# Designing a nanobody against ThiS

The target is the bacterial thiamine biosynthesis protein ThiS: MAKKVKVRILGSNVVREVTLEEAREILEDTYNDPVGGFIADARTGEVITQLNPDVEEIVVIEQMIGGG

The starting nanobody, numbered sequentially along its chain, is: QVQLQESGGGLVQAGGSLRLSCAKSGRRATLFVMGWFRQAPGKEREFVAAIDWTDESTNYADSVKGRFTILRDKGMNTAYLQMNSLEPEDTAVYYCAAGRELSTDPSGYKFWGQGTQVTVSS

The predicted pose of the binder on its target:
């Protein structure tokens, strides 16, 4: 049974559903990006660095809190 | 910084096939769509095909439906354009593009490759 995670891009209307494995890849790519970025659990608002199976929706925050 | 690199262009006889590749590097988490445009000498750049990584949604120009197939690898960073039954009118520079949503308009894409030449001889 493939678990789906909603991925939302902060500041845009873009929302997509992906598998848990794909969401983990998005998280890893975001934190590995030299420009910066981070991922938050949409339900709790907490910044996360790993996806546990309970997470249903994440927000991708690009170019960081202090960035333009 | 996002960079796109096309490969796979070349000279092919009419009726032949080519596969173009486009590799995306840099920030890739939010570029869900990769697409292909082409521009022949003296003509405007036109949409060819695009794919959304997240749901496999695709869109094709009418002129290539049934002959071209856009594909992705299982990662989120490479797209391919399989071009079959090539005709001389397919001769153009093919550009890879990346964006957040499917669009047939070049303005909907934020990042572009430098292009790869496809020449179809009769």
């Amino acid at each position: 049974m493939a678990k789906k995670v909603k991925v939302r891009i902060l500041g845009s209307n873009v929302v997509r559903e992906v598998t848990l494995e794909e969401a983990r890849e998005i998280l890893e790519d975001t934190y590995n990006d030299p420009v910066g970025g981070f991922i938050a659990d949409a339900r709790t608002g907490e910044v996360i660095t790993q996806l546990n199976p309970d997470v249903e929706e994440i927000v991708v925050i690009e170019q960081m809190i202090g960035g333009g | 910084q996002v960079q796109l690199q096309e490969s796979g262009g070349g000279l092919v006889q009419a009726g032949g096939s080519l596969r173009l590749s486009c590799a995306k590097s840099g920030r890739r988490a939010t570029l869900f769509v990769m697409g292909w445009f082409r521009q022949a000498p003296g003509k405007e750049r036109e949409f060819v095909a695009a794919i959304d990584w997240t749901d496999e949604s695709t869109n094709y120009a009418d002129s290539v439906k049934g002959r071209f197939t856009i594909l992705r690898d299982k990662g989120m960073n490479t797209a391919y354009l399989q071009m079959n039954s090539l005709e001389p009118e397919d001769t153009a520079v093919y550009y890879c593009a990346a964006g957040r949503e499917l669009s047939t308009d070049p303005s909907g894409y934020k990042f572009w490759g430098q292009g790869t030449q496809v020449t179809v001889s009769s």

Every structure and effect described here comes from a computer prediction, not from measurement.

## 1. F32I

Problem: The starting nanobody has no reliably modelled position on ThiS. What does F32I, trading an aromatic ring for a branched side chain in CDR1, do?

Solution: Predicted affinity falls. The variant has no clear placement either, so contacts cannot explain the difference. Phe32 stays.

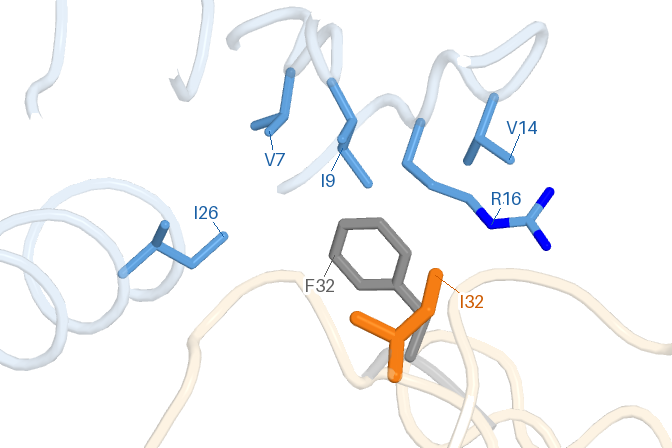
F32I near target Val7, Ile9, Val14, Arg16 and Ile26, with the old side chain gray, the new one orange and target residues blue. In every panel, a dashed line is a polar contact in that particular model; the text follows the consensus of the predictions, so the two can differ.

## 2. A29G and K110F

Problem: With contacts still undefined, what follows from combining A29G in CDR1 with K110F in CDR3?

Solution: The pair is predicted to be beneficial, and this variant becomes the best design so far. A definite binding mode appears: Gly29 makes a backbone hydrogen bond to target Asp29, and Phe110 lies against target Ile65 and Gly66. Backbone flexibility or added hydrophobic contact could be responsible.

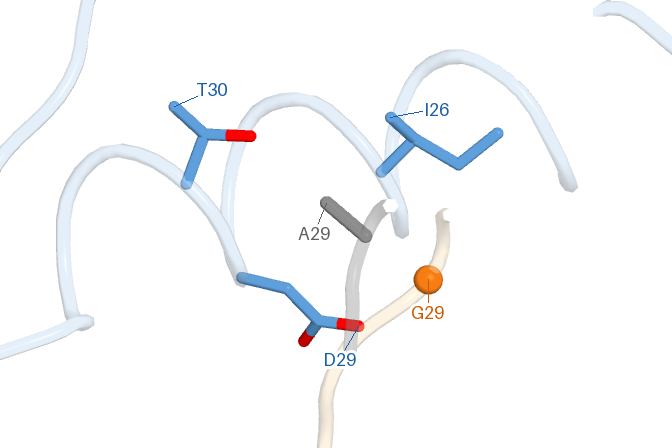
A29G near target Ile26, Asp29 and Thr30.

## 3. E101Y

Problem: Glu101 in CDR3 rests against target Val14. How does an aromatic ring fare there?

Solution: E101Y lowers predicted affinity and is dropped. The nanobody no longer has a dependable placement, perhaps because the ring is too bulky for this spot.

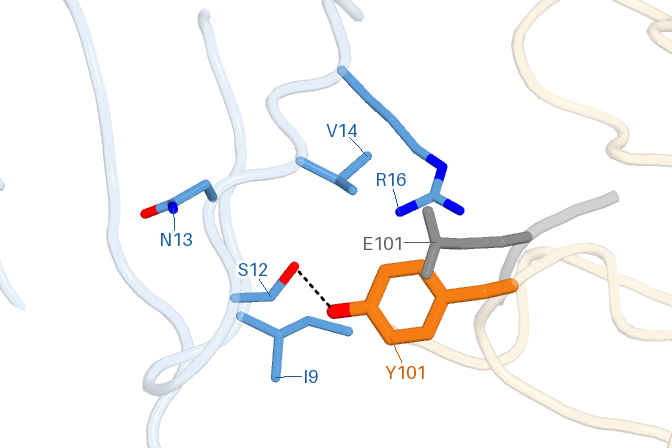
E101Y near target Ile9, Ser12, Asn13, Val14 and Arg16.

## 4. T54Y

Problem: Thr54 in CDR2 touches target Arg16 and Val18. What happens when T54Y enlarges it?

Solution: Predicted affinity rises, and the mutation is kept. Tyr54 contacts Val18 and reaches Glu22 and Ile26 on the target's helix. Salt bridges also appear from binder Asp55 to target Arg16, and from framework Lys74 to target Glu22 and Glu25. The ring probably spans strand and helix, settling its neighbors into place.

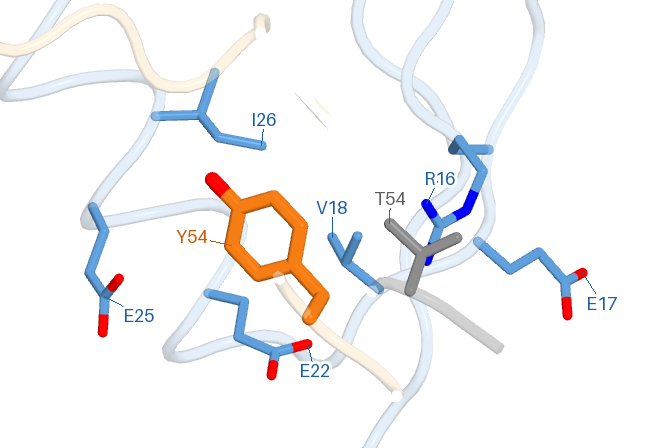
T54Y near target Arg16, Glu17, Val18, Glu22, Glu25 and Ile26.

## 5. D55G

Problem: Asp55 in CDR2 now forms a salt bridge with target Arg16. What is the effect of removing its side chain?

Solution: D55G is predicted to be deleterious, so Asp55 remains. Glycine makes no lasting contact with the target, and the lost charge pair is the likely cost.

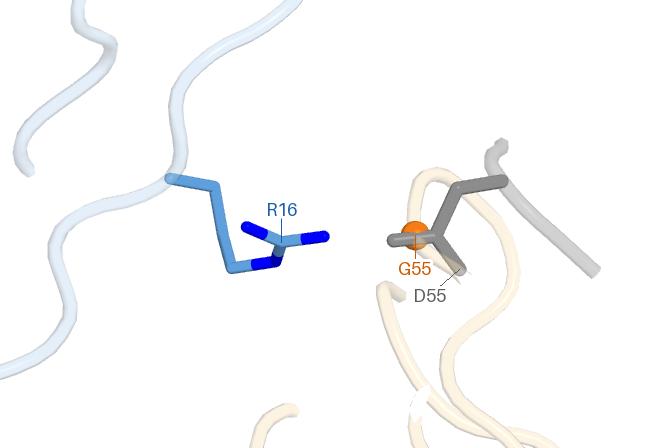
D55G near target Arg16.

## 6. R28Y and Y54S

Problem: Arg28 in CDR1 forms a salt bridge with target Asp33, while Tyr54 contacts target Val18, Glu22 and Ile26. How do R28Y and Y54S perform together?

Solution: Predicted affinity falls, and neither is kept. The variant cannot be placed with confidence. Losing the charge, losing the ring at position 54, or both could explain it.

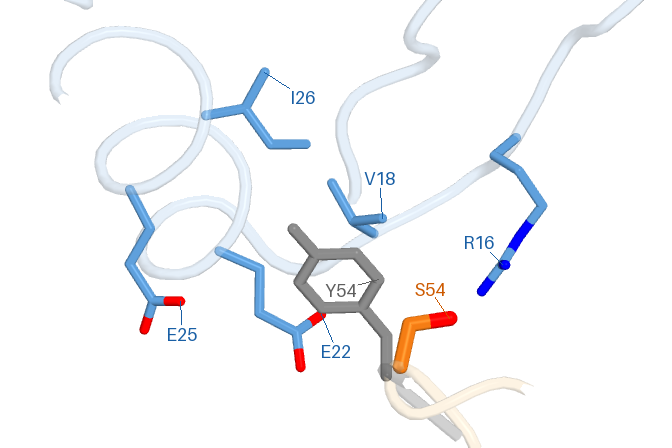
Y54S near target Arg16, Val18, Glu22, Glu25 and Ile26, with the variant laid onto the earlier design's pose.

## 7. E101Q

Problem: Glu101 still sits against target Val14. What does an amide of similar size do here?

Solution: E101Q is predicted to be beneficial, giving a new best design so far. Gln101 keeps the same contact. A hydrophobic valine probably suits a neutral neighbor better than a charged one, provided that neighbor is slimmer than tyrosine.

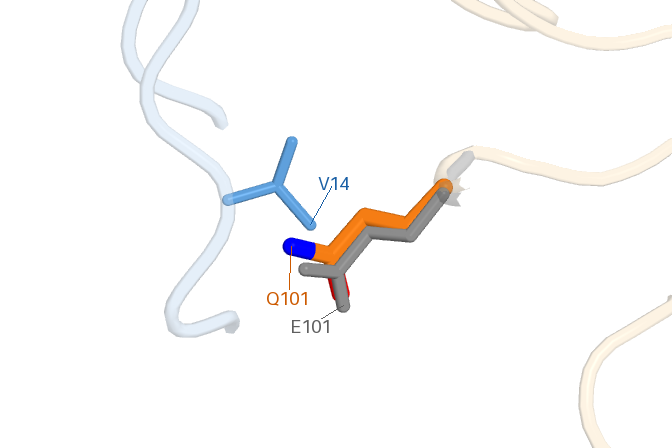
E101Q near target Val14.

## 8. D55E

Problem: D55E lengthens the CDR2 acid paired with target Arg16 by one carbon. How does the interface respond?

Solution: Predicted affinity falls sharply, and Asp55 is retained. Glu55 only grazes target Arg16 and Glu17. The salt bridge seems to need aspartate's exact reach. Approaching the negative Glu17 may add a penalty that glycine avoids.

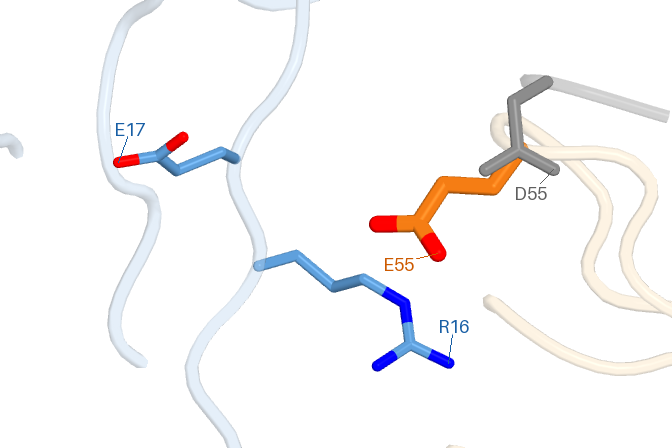
D55E near target Arg16 and Glu17.

## 9. R100H and F110L

Problem: In CDR3, Arg100 contacts target Ile9 and Val14 and forms a salt bridge with Glu62, while Phe110 by now has no stable target contact. What do R100H and F110L bring?

Solution: Together they raise predicted affinity, and both are carried forward. His100 keeps the hydrophobic contacts and hydrogen-bonds to Glu62, while Leu110 makes no regular contact. Binder Arg27 gains a salt bridge with target Asp29. A compact histidine may suit this partly hydrophobic site, but neither mutation can be credited alone.

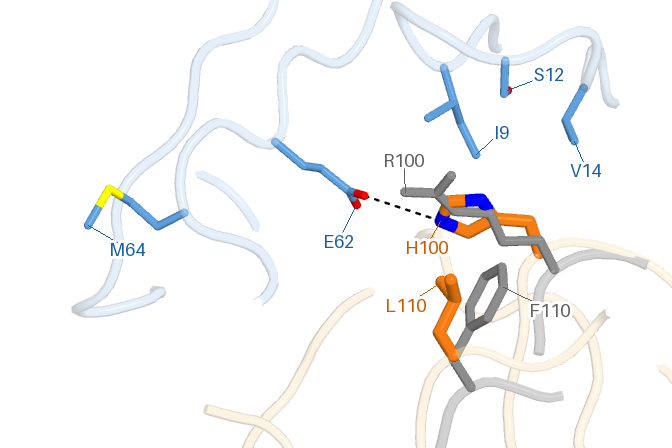
R100H and F110L, with target Ile9, Ser12, Val14, Glu62 and Met64.

## 10. T30F

Problem: The binder's Thr30, in CDR1, nestles against target Ile9, Val60 and Glu62 and hydrogen-bonds to Glu62. What comes of substituting phenylalanine?

Solution: T30F is predicted to be strongly deleterious and is discarded. Phe30 touches Val60 and Glu62 but loses Ile9 and the hydrogen bond. The nanobody shifts, separating its Arg27 and Gly29 from target Asp29, and its Phe32 from target Val14. The ring is probably too large, and it lacks a hydroxyl.

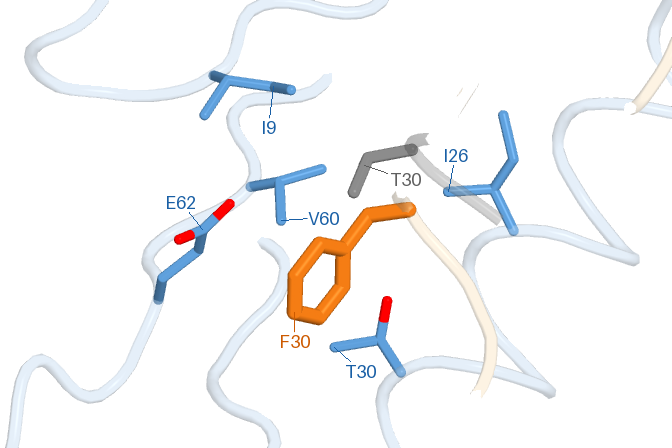
Binder T30F near target Ile9, Ile26, Thr30, Val60 and Glu62.

## 11. T30A

Problem: How does a smaller side chain fare in the binder's Thr30 site, among target Ile9, Val60 and Glu62?

Solution: With T30A, predicted affinity drops steeply, so threonine stays. Ala30 touches only Val60. Binder Gly29 loses its hydrogen bond, and His100 loses target Val14. New salt bridges from binder Arg28 to Glu62 and Lys74 to Glu22 do not compensate. The site appears to need both threonine's shape and its hydroxyl.

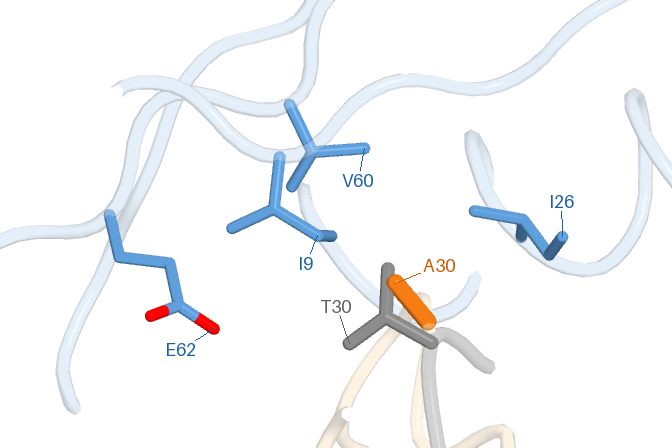
T30A near target Ile9, Ile26, Val60 and Glu62.

## 12. R27K

Problem: Arg27 in CDR1 leans on target Asp29 and forms a salt bridge with it. What does exchanging it for lysine do?

Solution: R27K is predicted to be about neutral and is not adopted. Lys27 merely brushes target Asp29 and Asp33, while binder Gln1 picks up target Ile65. Either the bridge contributes little or the new contact offsets its loss.

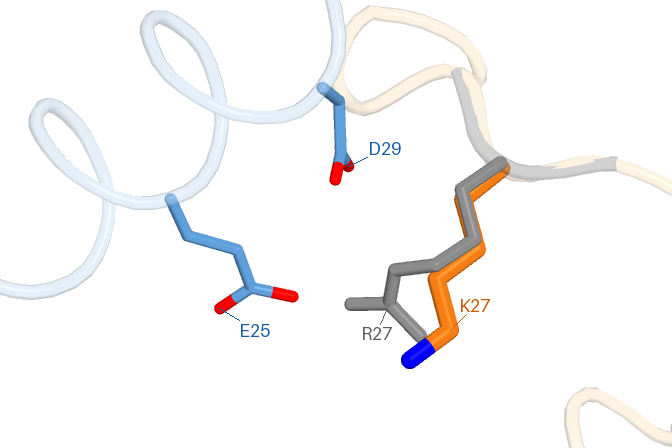
R27K near target Glu25 and Asp29.

## 13. F32I

Problem: In the best design so far, Phe32 contacts target Val7, Val14, Arg16 and Ile26. How does F32I behave in this setting?

Solution: Predicted affinity falls, and Phe32 is kept. Ile32 reaches only Arg16, and the salt bridge from binder Arg27 to target Asp29 disappears. Isoleucine is hydrophobic too, but it probably cannot cover this patch as the broad ring does.

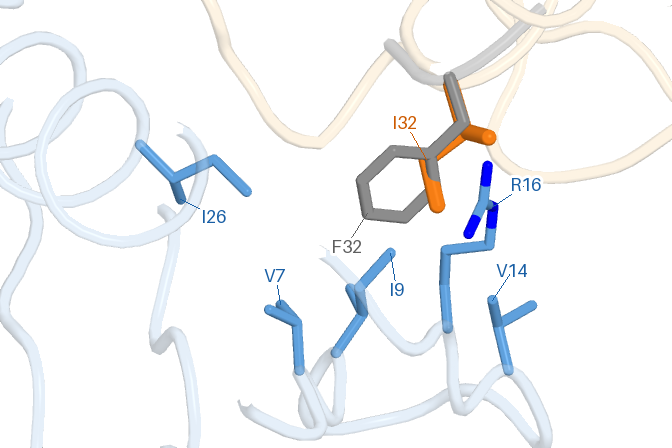
F32I near target Val7, Ile9, Val14, Arg16 and Ile26.

## 14. F32I and Y54R

Problem: Phe32 covers that same patch, and Tyr54 lies on target Glu22 and Ile26. What if F32I is combined with Y54R, placing a positive charge in CDR2?

Solution: The combination is predicted to be highly deleterious and is set aside. No reliable placement remains. The loss exceeds that from F32I alone, suggesting that Arg54 adds to it, perhaps through poorer packing or repulsion from target Arg16.

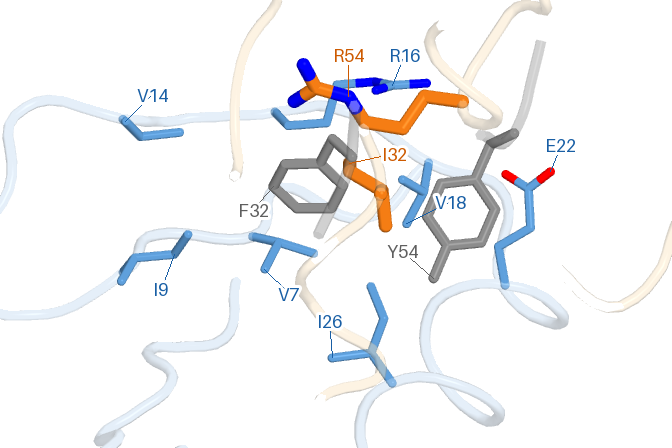
Y54R and F32I near target Val7, Ile9, Val14, Arg16, Val18, Glu22 and Ile26, with the variant laid onto the earlier design's pose.

## 15. Y54I

Problem: What happens when Y54I alone replaces the ring lying on target Glu22 and Ile26 with an aliphatic side chain?

Solution: Predicted affinity declines, and Tyr54 stays. Ile54 touches target Arg16 instead of the helix, and binder Lys74 loses its salt bridge with target Glu25. Like the original threonine, isoleucine seems too short to reach the helix.

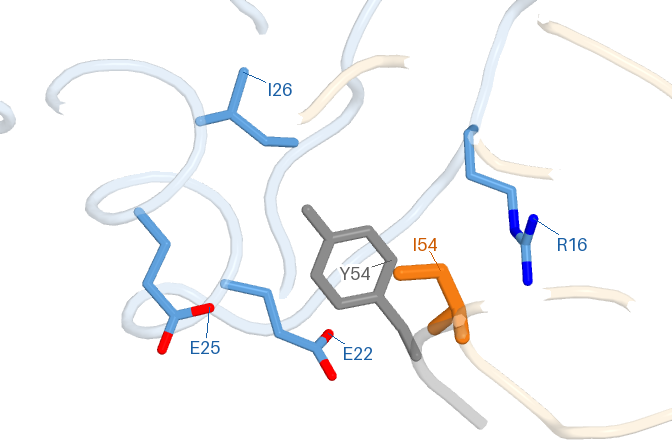
Y54I near target Arg16, Glu22, Glu25 and Ile26.

## 16. F111L

Problem: Phe111 in CDR3 has no persistent contact with the target. What is the effect of F111L?

Solution: Predicted affinity rises, making this variant the best design so far. Leu111 meets target Ile65, as do binder Leu110 and Arg28. Arg28 also gains a salt bridge with target Glu62, although His100 loses its hydrogen bond there. The smaller leucine may let a hydrophobic cluster close around Ile65.

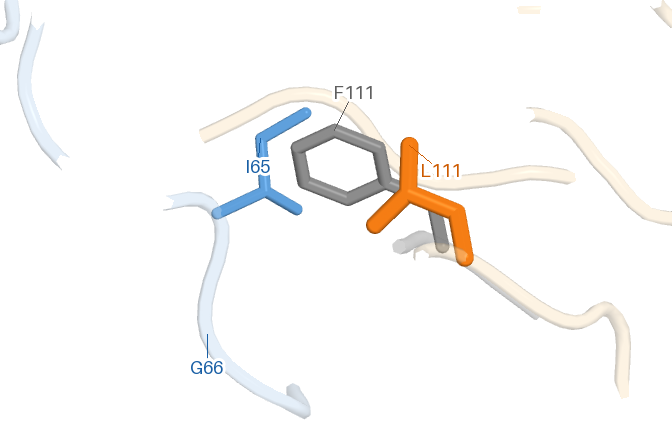
F111L near target Ile65 and Gly66.

## 17. D52K

Problem: Asp52 in CDR2 forms a salt bridge with target Arg16. What follows when D52K reverses its charge?

Solution: A large fall in affinity is predicted, and the mutation is rejected. Lys52 sits close to Arg16, likely turning attraction into repulsion. Binder Arg28 loses its links to target Asp33 and the Gln63 backbone, and Leu110 leaves Ile65. New helix contacts from binder Phe32 and Tyr54 do not make up for this.

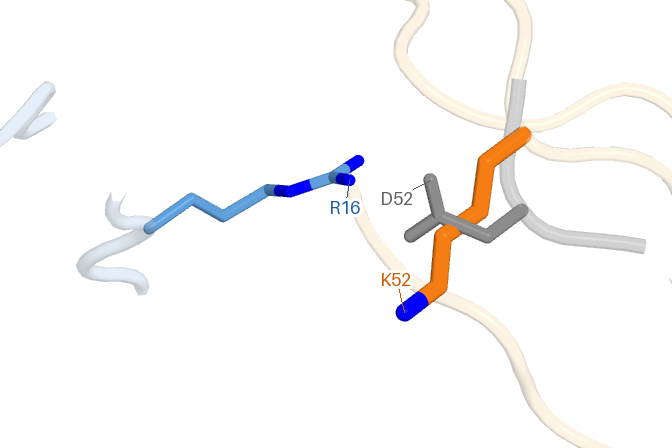
D52K near target Arg16.

## What ThiS wants from a binder

The best design overall is variant 16, which carries A29G, T54Y, R100H, E101Q, K110L and F111L. Its interface is confidently modelled, and its predicted affinity is far above that of the start.

Its sequence is: QVQLQESGGGLVQAGGSLRLSCAKSGRRGTLFVMGWFRQAPGKEREFVAAIDWYDESTNYADSVKGRFTILRDKGMNTAYLQMNSLEPEDTAVYYCAAGHQLSTDPSGYLLWGQGTQVTVSS

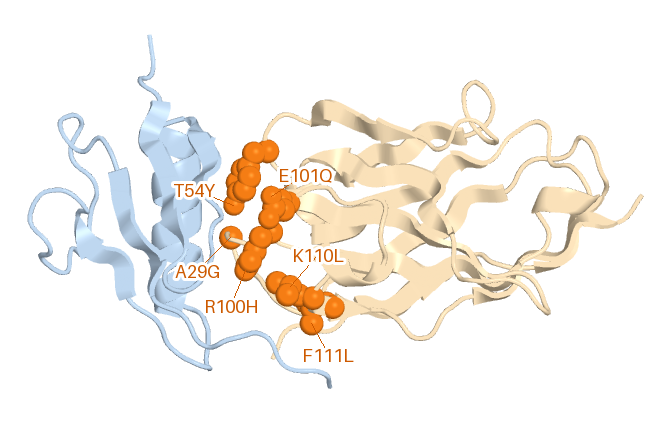
The final complex, with the target pale blue, the binder pale orange and side chains that differ from the start as orange spheres.

The predictions favor covering the target's hydrophobic patches with closely fitting side chains. Binder Phe32 supplies a broad ring over Val7, Ile9 and Val14, with His100 and a neutral Gln101 completing the cover of Val14. Binder Thr30 fits against Ile9 and Val60 while hydrogen-bonding to Glu62. Tyr54 reaches the target's helix at Glu22 and Ile26, and binder Leu31, Leu110 and Leu111 gather around target Ile65.

The predictions also favor matching charges around these patches. Target Arg16 pairs with binder Asp52 and Asp55. Binder Arg28 meets target Asp33 and Glu62, and Lys74 meets Glu25, although neither is tested alone. Position 27 tolerates arginine or lysine.

In the binder, the predictions argue against a positive charge at 52, a longer or missing acid at 55, a larger or smaller residue at 30, a bulky ring at 101, and giving up the aromatic rings at 32 and 54.